Scientist: The target is a histidine kinase from Halobacteria, with this sequence: MGGEKTLNETLLRIVAERLGSLSIVDTVRVFPYEKPDAVVAEFVADYYPEDVRRVELECRVYTNGDFSITYREVRSSTDWMARWDRHANPHNNRDHYHEPPRARTDDAVDASYPDDVLEVVSVVLSDVDDRLGDVWDDTPAE

The starting minibinder is: GERIKKYYLRLPSYDEAGILAFVNRVLAKFNPEDILTVKVRLLETGNGEIDVFVIIRARDGALR

Co-folded model of the target and the binder:
């Protein structure tokens, strides 16, 4: 649900720089080139089991404080996704979380995130760290 | 042929002895002559935990 919004290019570039400094991150891209509205970080494949072919974190940040951050594991089997959202609303200021593994629109549950989007990124990265441990627990030992 | 095997351990904090014990435990799973490469990677979490990854490239049948 994004009405007309102004992307926060300055903040997106700060997020891109932060993500690019992380040891877990292989590459960072800004999309689209002409009118950037997202930052995509691809994680280093070595840190994930063989079943997980690619892991990405996609961040959209707007000048009104709205954001959408999506974590996705592209797997040989079924993909695993989670999404952290904030949508401005005159009736409520509700933060939402779209629960894994599908992060569907109707999987949304109420959440509460810090006001500062950079602090939200910290929350998301902490969840990513927790997920990294869980990914290995989900993979049968041989 | 060759295979890639990956092993993971999360430690509550940096612990050189614990890291080395884990790496040695992983290596002990293999016949040494069949190991082609060993990579060890460390990641620190936001809470100060250490993730240890051991990535082994080895010949088929290297596991004991």

Colleague: Every structure and binding outcome here is a prediction from a modeled interface, not a measurement.

Scientist: Does p.Ile55Lys leave binding unchanged?

Colleague: No, predicted binding goes down. The binder's Ile55, on strand 3, only grazes target Asp46. A lysine might seem a natural partner for that acid, but this candidate cannot be placed on the target reliably, so there are no new contacts to explain the drop. The starting design remains the template, meaning the best design so far, on which each swap is made.

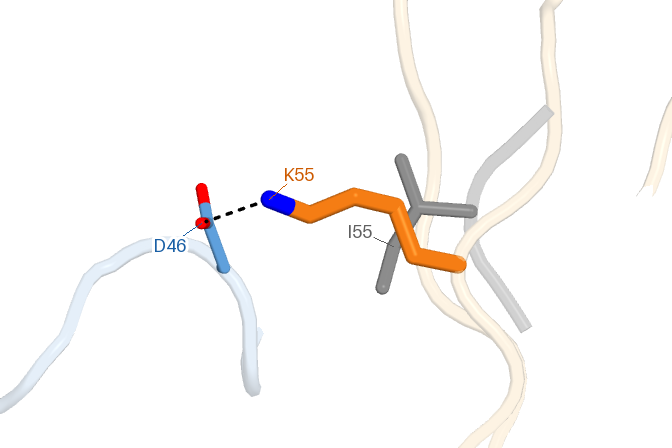
The p.Ile55Lys swap beside target Asp46, with the old side chain in gray, the new one in orange and the target in blue. In every panel, a dashed line is a polar contact in that particular model; the text counts only contacts that most of the models share.

Scientist: Is p.Arg41Lys expected to increase the binder's affinity for the target?

Colleague: Yes, an increase is expected. On the binder's strand 2, Arg41 rests against target Tyr47, and Lys41 does the same. Lysine keeps the positive charge with a smaller tip, which may fit more easily, though the contacts show no difference. The swap joins the template.

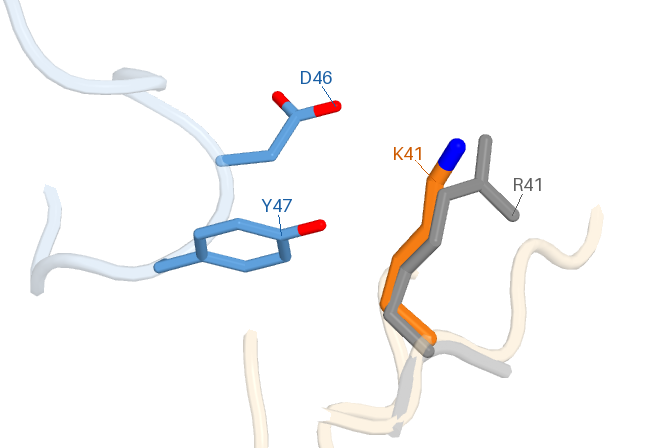
The p.Arg41Lys swap with target Asp46 and Tyr47.

Scientist: Suppose p.Lys5Tyr + p.Gly46Gln goes in. What happens to binding?

Colleague: Predicted binding increases. On the binder's strand 1, position 5 trades a faint contact with target Glu50 for one with Glu142. In a binder loop, Gln46 keeps glycine's backbone hydrogen bond to target Asp129 and adds packing against Leu125. That may help offset a lost salt bridge between binder Lys39 and target Asp46, but neither swap can be credited alone. Both carry forward.

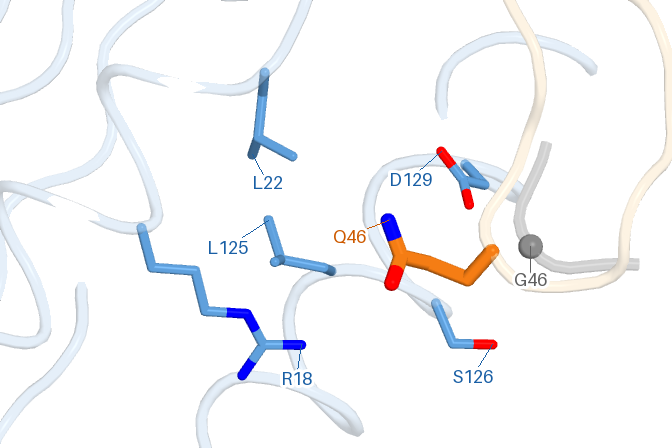
The p.Gly46Gln swap with target Arg18, Leu22, Leu125, Ser126 and Asp129.

Scientist: Relative to the template, would p.Tyr7Leu + p.Arg10Ala be expected to raise or lower binding?

Colleague: Lower it, and by a wide predicted margin. Both binder residues sit on strand 1 and hydrogen-bond to the target's backbone, Tyr7 at Glu142 and Arg10 at Asp129. Leucine and alanine side chains cannot make such bonds, and no trustworthy bound arrangement emerges. Either loss could be responsible, and neither swap is kept.

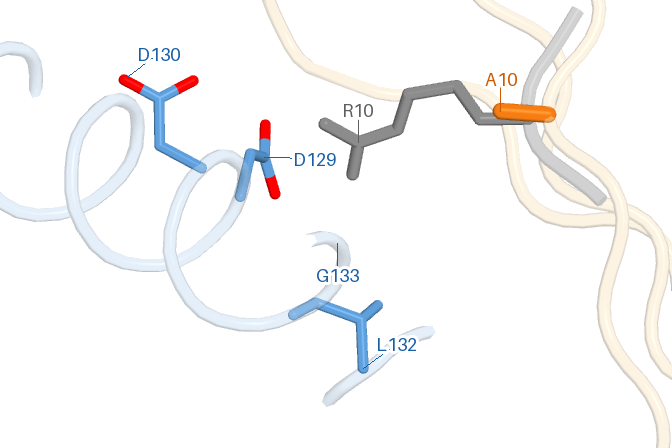
The p.Arg10Ala swap with target Asp129, Asp130, Leu132 and Gly133.

Scientist: In your opinion, does p.Asn47Lys push affinity up or down?

Colleague: Up, by the prediction. The binder's loop residue Asn47 brushes target Ser126, while Lys47 brushes both Ser126 and Asp130. A positive charge near that acid plausibly helps, even without a salt bridge. Elsewhere, binder Lys6 gains packing against target Asp46. Lys47 enters the template.

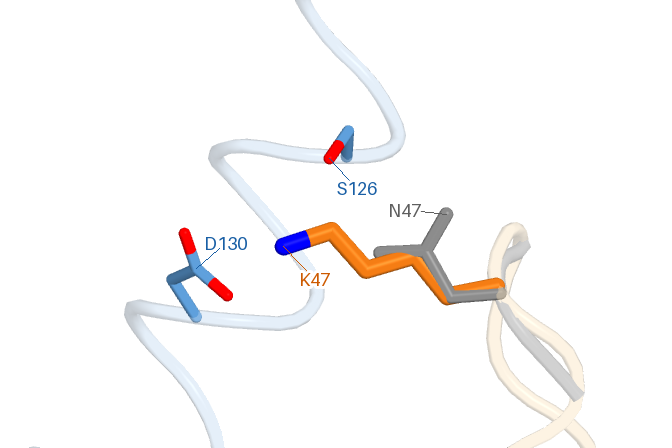
The p.Asn47Lys swap with target Ser126 and Asp130.

Scientist: Is p.Phe53Ser likely to make the binder stickier toward the target?

Colleague: No, it is predicted to be less sticky. Phe53, on the binder's strand 3, lays its ring against target Tyr47, whereas the small, polar serine hardly reaches Tyr47 or Asp46. Packing against target Asp46 also passes from binder Lys6 to Lys41. The missing aromatic surface is the likely cost, and Phe53 stays.

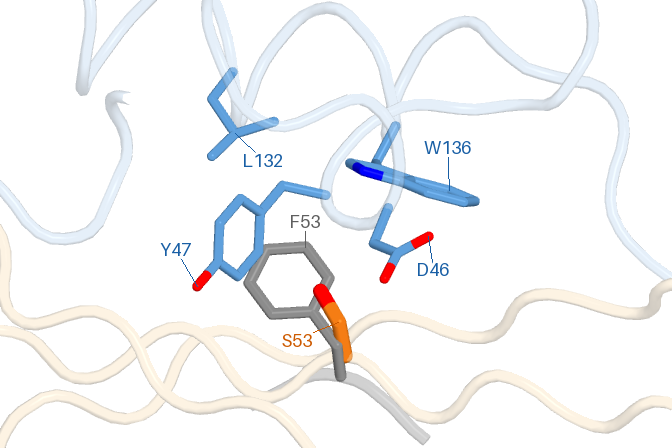
The p.Phe53Ser swap with target Asp46, Tyr47, Leu132 and Trp136.

Scientist: Does p.Gln46Val leave binding unchanged?

Colleague: No, modeled binding goes down. Valine in this binder loop retains the backbone bond to target Asp129 and the packing against Leu125, and even adds Ser126, so these contacts don't explain the result. Perhaps glutamine's polar tip matters, or a side chain branched so near the backbone suits the loop less well. The template keeps Gln46.

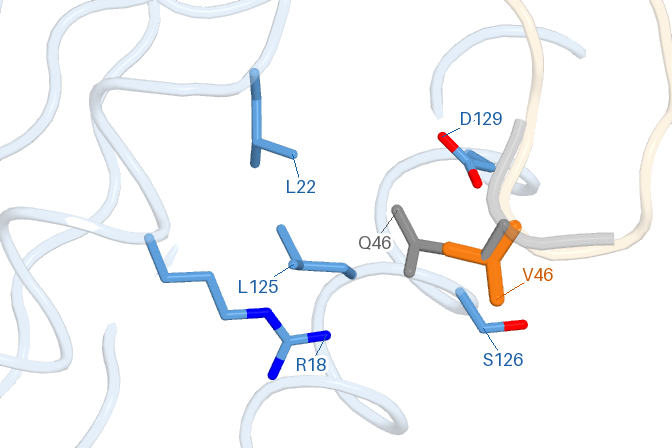
The p.Gln46Val swap with target Arg18, Leu22, Leu125, Ser126 and Asp129.

Scientist: Is p.Thr45Ser + p.Gln46Met expected to increase affinity?

Colleague: No, a decrease is expected. At the end of the binder's strand 2, Thr45 presses against target Asp129, which serine only skims. Met46 keeps the backbone bond and extends its packing from target Leu125 to Ser126 and Asp129. Farther off, binder Arg3 gains a salt bridge to target Glu142, and binder Ile4 and Lys6 settle against target Glu50, with Lys6 leaving Asp46. Added contacts evidently don't guarantee a better prediction, and both swaps are set aside.

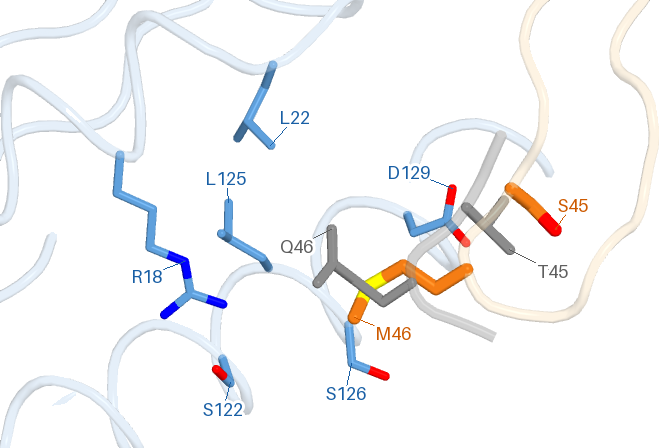
The p.Thr45Ser + p.Gln46Met swaps with target Arg18, Leu22, Ser122, Leu125, Ser126 and Asp129.

Scientist: If p.Ile4Gln + p.Leu43Ala is introduced, what happens to binding?

Colleague: Computed binding increases. On the binder's strand 1, Gln4 turns a marginal contact with target Glu50 into a hydrogen bond. On strand 2, Ala43 gives up most of leucine's packing against target Ser23, Ile24 and Tyr47. The backbone of binder Glu44 gains a hydrogen bond to target Ser23, while binder Lys41 loses a salt bridge to target Asp46. The smaller alanine may let the strand settle closer, but the two effects aren't separated here. Both swaps carry forward.

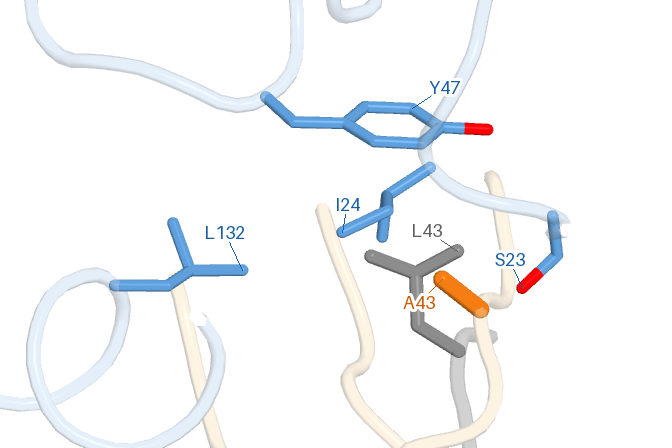
The p.Leu43Ala swap with target Ser23, Ile24, Tyr47 and Leu132.

Scientist: Would p.Tyr8Phe raise or lower binding relative to the template?

Colleague: Raise it, according to the prediction. Tyr8, on the binder's strand 1, lies against target Gly133 and Trp136. Phe8 keeps both and adds target Leu132, which binder Phe53 now contacts too. Removing the hydroxyl probably lets the ring sit more snugly on this nonpolar face of the helix. The template takes Phe8.

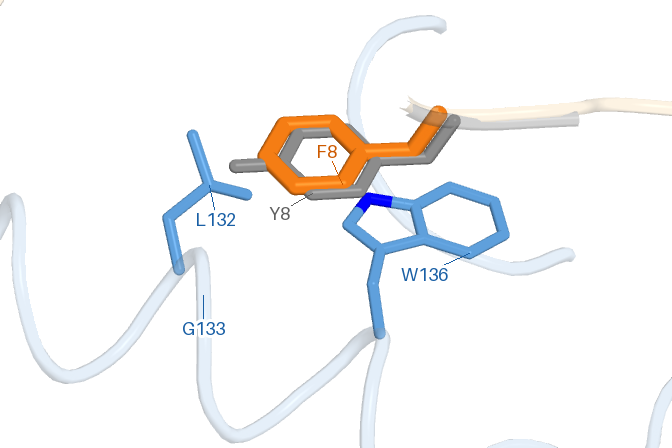
The p.Tyr8Phe swap with target Leu132, Gly133 and Trp136.

Scientist: What is your view of p.Thr45Ser alone: affinity up or down?

Colleague: Down, as modeled. Both threonine and serine at this binder position sit against target Asp129, so the contacts offer no clear reason. Threonine's extra methyl group may fill space or steady the strand, since threonine generally favors strands more than serine does. Thr45 remains.

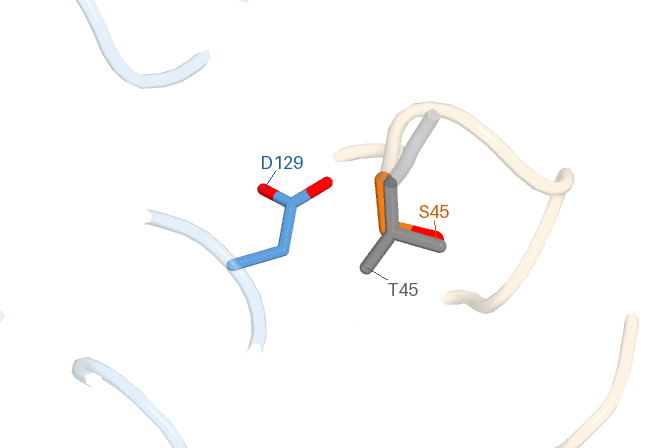
The p.Thr45Ser swap with target Asp129.

Scientist: Is p.Arg3Trp likely to make the binder stickier?

Colleague: No, it is predicted to be far less sticky. In the template, Arg3 on the binder's strand 1 forms a salt bridge with target Glu142. Tryptophan has no charge to offer and finds no lasting contact with the target. Losing that pairing probably explains the drop, and Arg3 is retained.

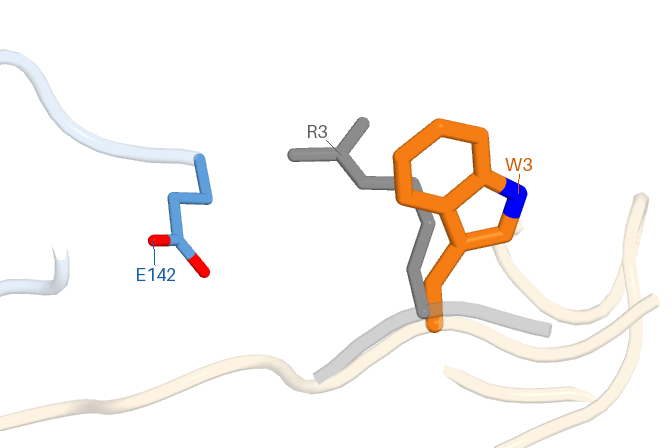
The p.Arg3Trp swap with target Glu142.

Scientist: Does p.Glu44Trp + p.Thr45Val leave binding unchanged?

Colleague: No, predicted binding falls steeply. On the binder's strand 2, position 44 goes from a light touch on target Ser23 to a backbone hydrogen bond, and Val45 meets target Asp129 as threonine does. However, binder Phe8 and Phe53 both lose their packing against target Leu132. The pair may shift the sheet away from that nonpolar patch, though I can't assign the effect to either swap. Neither is kept.

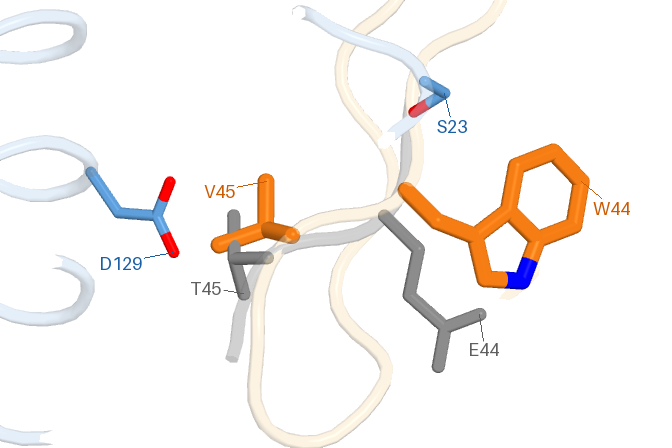
The p.Glu44Trp + p.Thr45Val swaps with target Ser23 and Asp129.

Scientist: Should we expect p.Phe8His + p.Ala43Leu to increase affinity?

Colleague: No, the expectation is a decrease. Binder His8 holds on to target Trp136 but loses Leu132 and Gly133. Binder Leu43 packs against target Ser23, Ile24 and Tyr47, where alanine makes little contact, and binder Phe53 gains target Trp136. The smaller, more polar ring may cover the helix poorly, or leucine's bulk may be unhelpful. The template keeps Phe8 and Ala43.

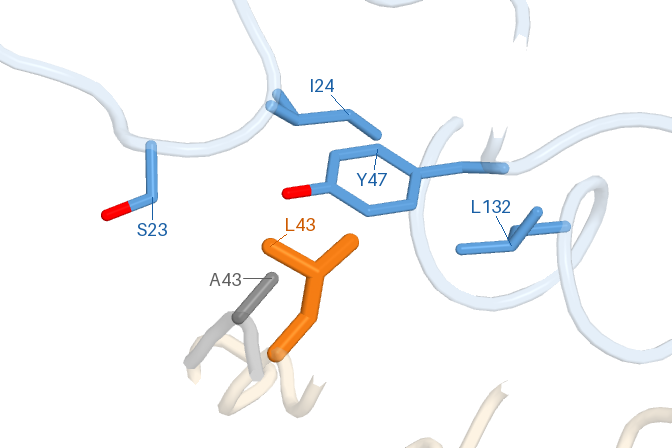
The p.Ala43Leu swap with target Ser23, Ile24, Tyr47 and Leu132.

Scientist: Say p.Phe53Asp is introduced. What happens to binding?

Colleague: Predicted binding decreases sharply. Binder Phe53 spans target Tyr47 and Leu132, and with aspartate there is no dependable model of the complex. A charge probably fares badly against that nonpolar surface, especially near target Asp46. Together with the serine candidate, this suggests a need for a large hydrophobic side chain. Phe53 stays.

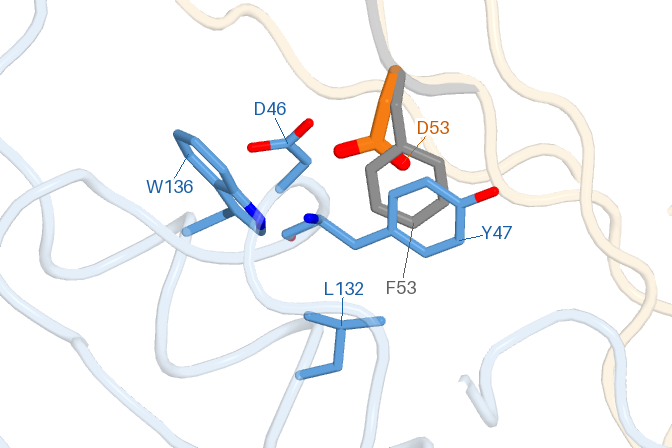
The p.Phe53Asp variant laid onto the earlier design's pose, with target Asp46, Tyr47, Leu132 and Trp136.

Scientist: Compared with the template, would p.Lys6Tyr raise or lower binding?

Colleague: Lower it greatly, the prediction says. Lys6, on the binder's strand 1, lies against target Asp46 and Trp136 and hydrogen-bonds to the backbone of Tyr48. A rigid, neutral ring probably cannot reproduce that flexible reach and charged tip, although this candidate's placement is too uncertain to show it. The swap is not kept.

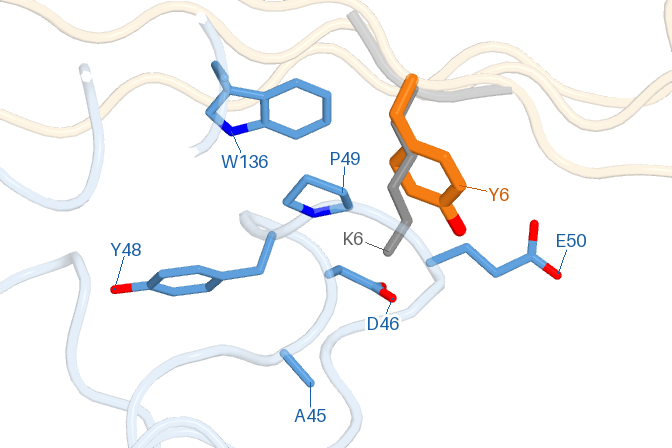
The p.Lys6Tyr variant laid onto the earlier design's pose, with target Ala45, Asp46, Tyr48, Pro49, Glu50 and Trp136.

Scientist: Which candidate ranks best overall?

Colleague: The one carrying p.Ile4Gln + p.Lys5Tyr + p.Tyr8Phe + p.Arg41Lys + p.Leu43Ala + p.Gly46Gln + p.Asn47Lys. It is predicted to bind far better than the start, with a confidently modeled interface.

Its sequence is: GERQYKYFLRLPSYDEAGILAFVNRVLAKFNPEDILTVKVKLAETQKGEIDVFVIIRARDGALR

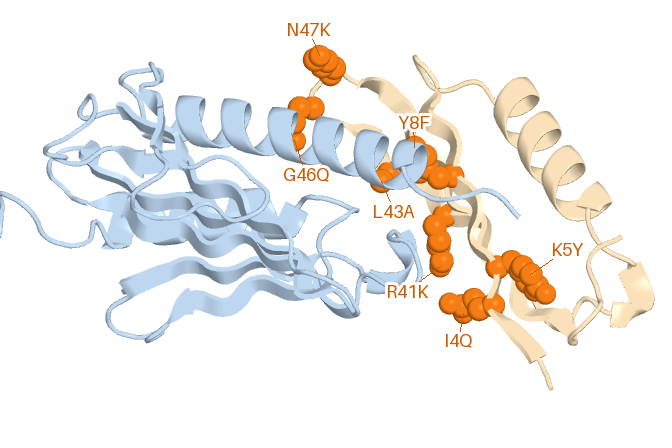
The whole final complex, with the target in pale blue, the binder in pale orange and side chains that differ from the start as orange spheres.

Scientist: So what does this target want from a binder?

Colleague: The predictions favor a nonpolar aromatic center, with binder Phe8 against target Leu132, Gly133 and Trp136, and binder Phe53 against target Tyr47 and Leu132. Around it they favor long, positive side chains: binder Arg3 pairs with target Glu142, while binder Lys6 and Arg10 bond to the target's backbone at Tyr48 and Asp129. Lysine is also preferred over arginine at binder position 41 and over asparagine at 47.

Beside target Asp129, they favor binder Thr45 and Gln46. In the final model that glutamine also hydrogen-bonds to target Arg18, which may explain its edge over valine. Binder Tyr5 and Ile55 add packing against target Glu142 and Asp46, respectively, though Tyr5, like Gln4 and Ala43, has support only from combined swaps.

The predictions argue against small or charged replacements for binder Phe53, aromatic rings in place of Arg3 or Lys6, serine at 45, lysine at 55, and changes that pull the two phenylalanines away from target Leu132.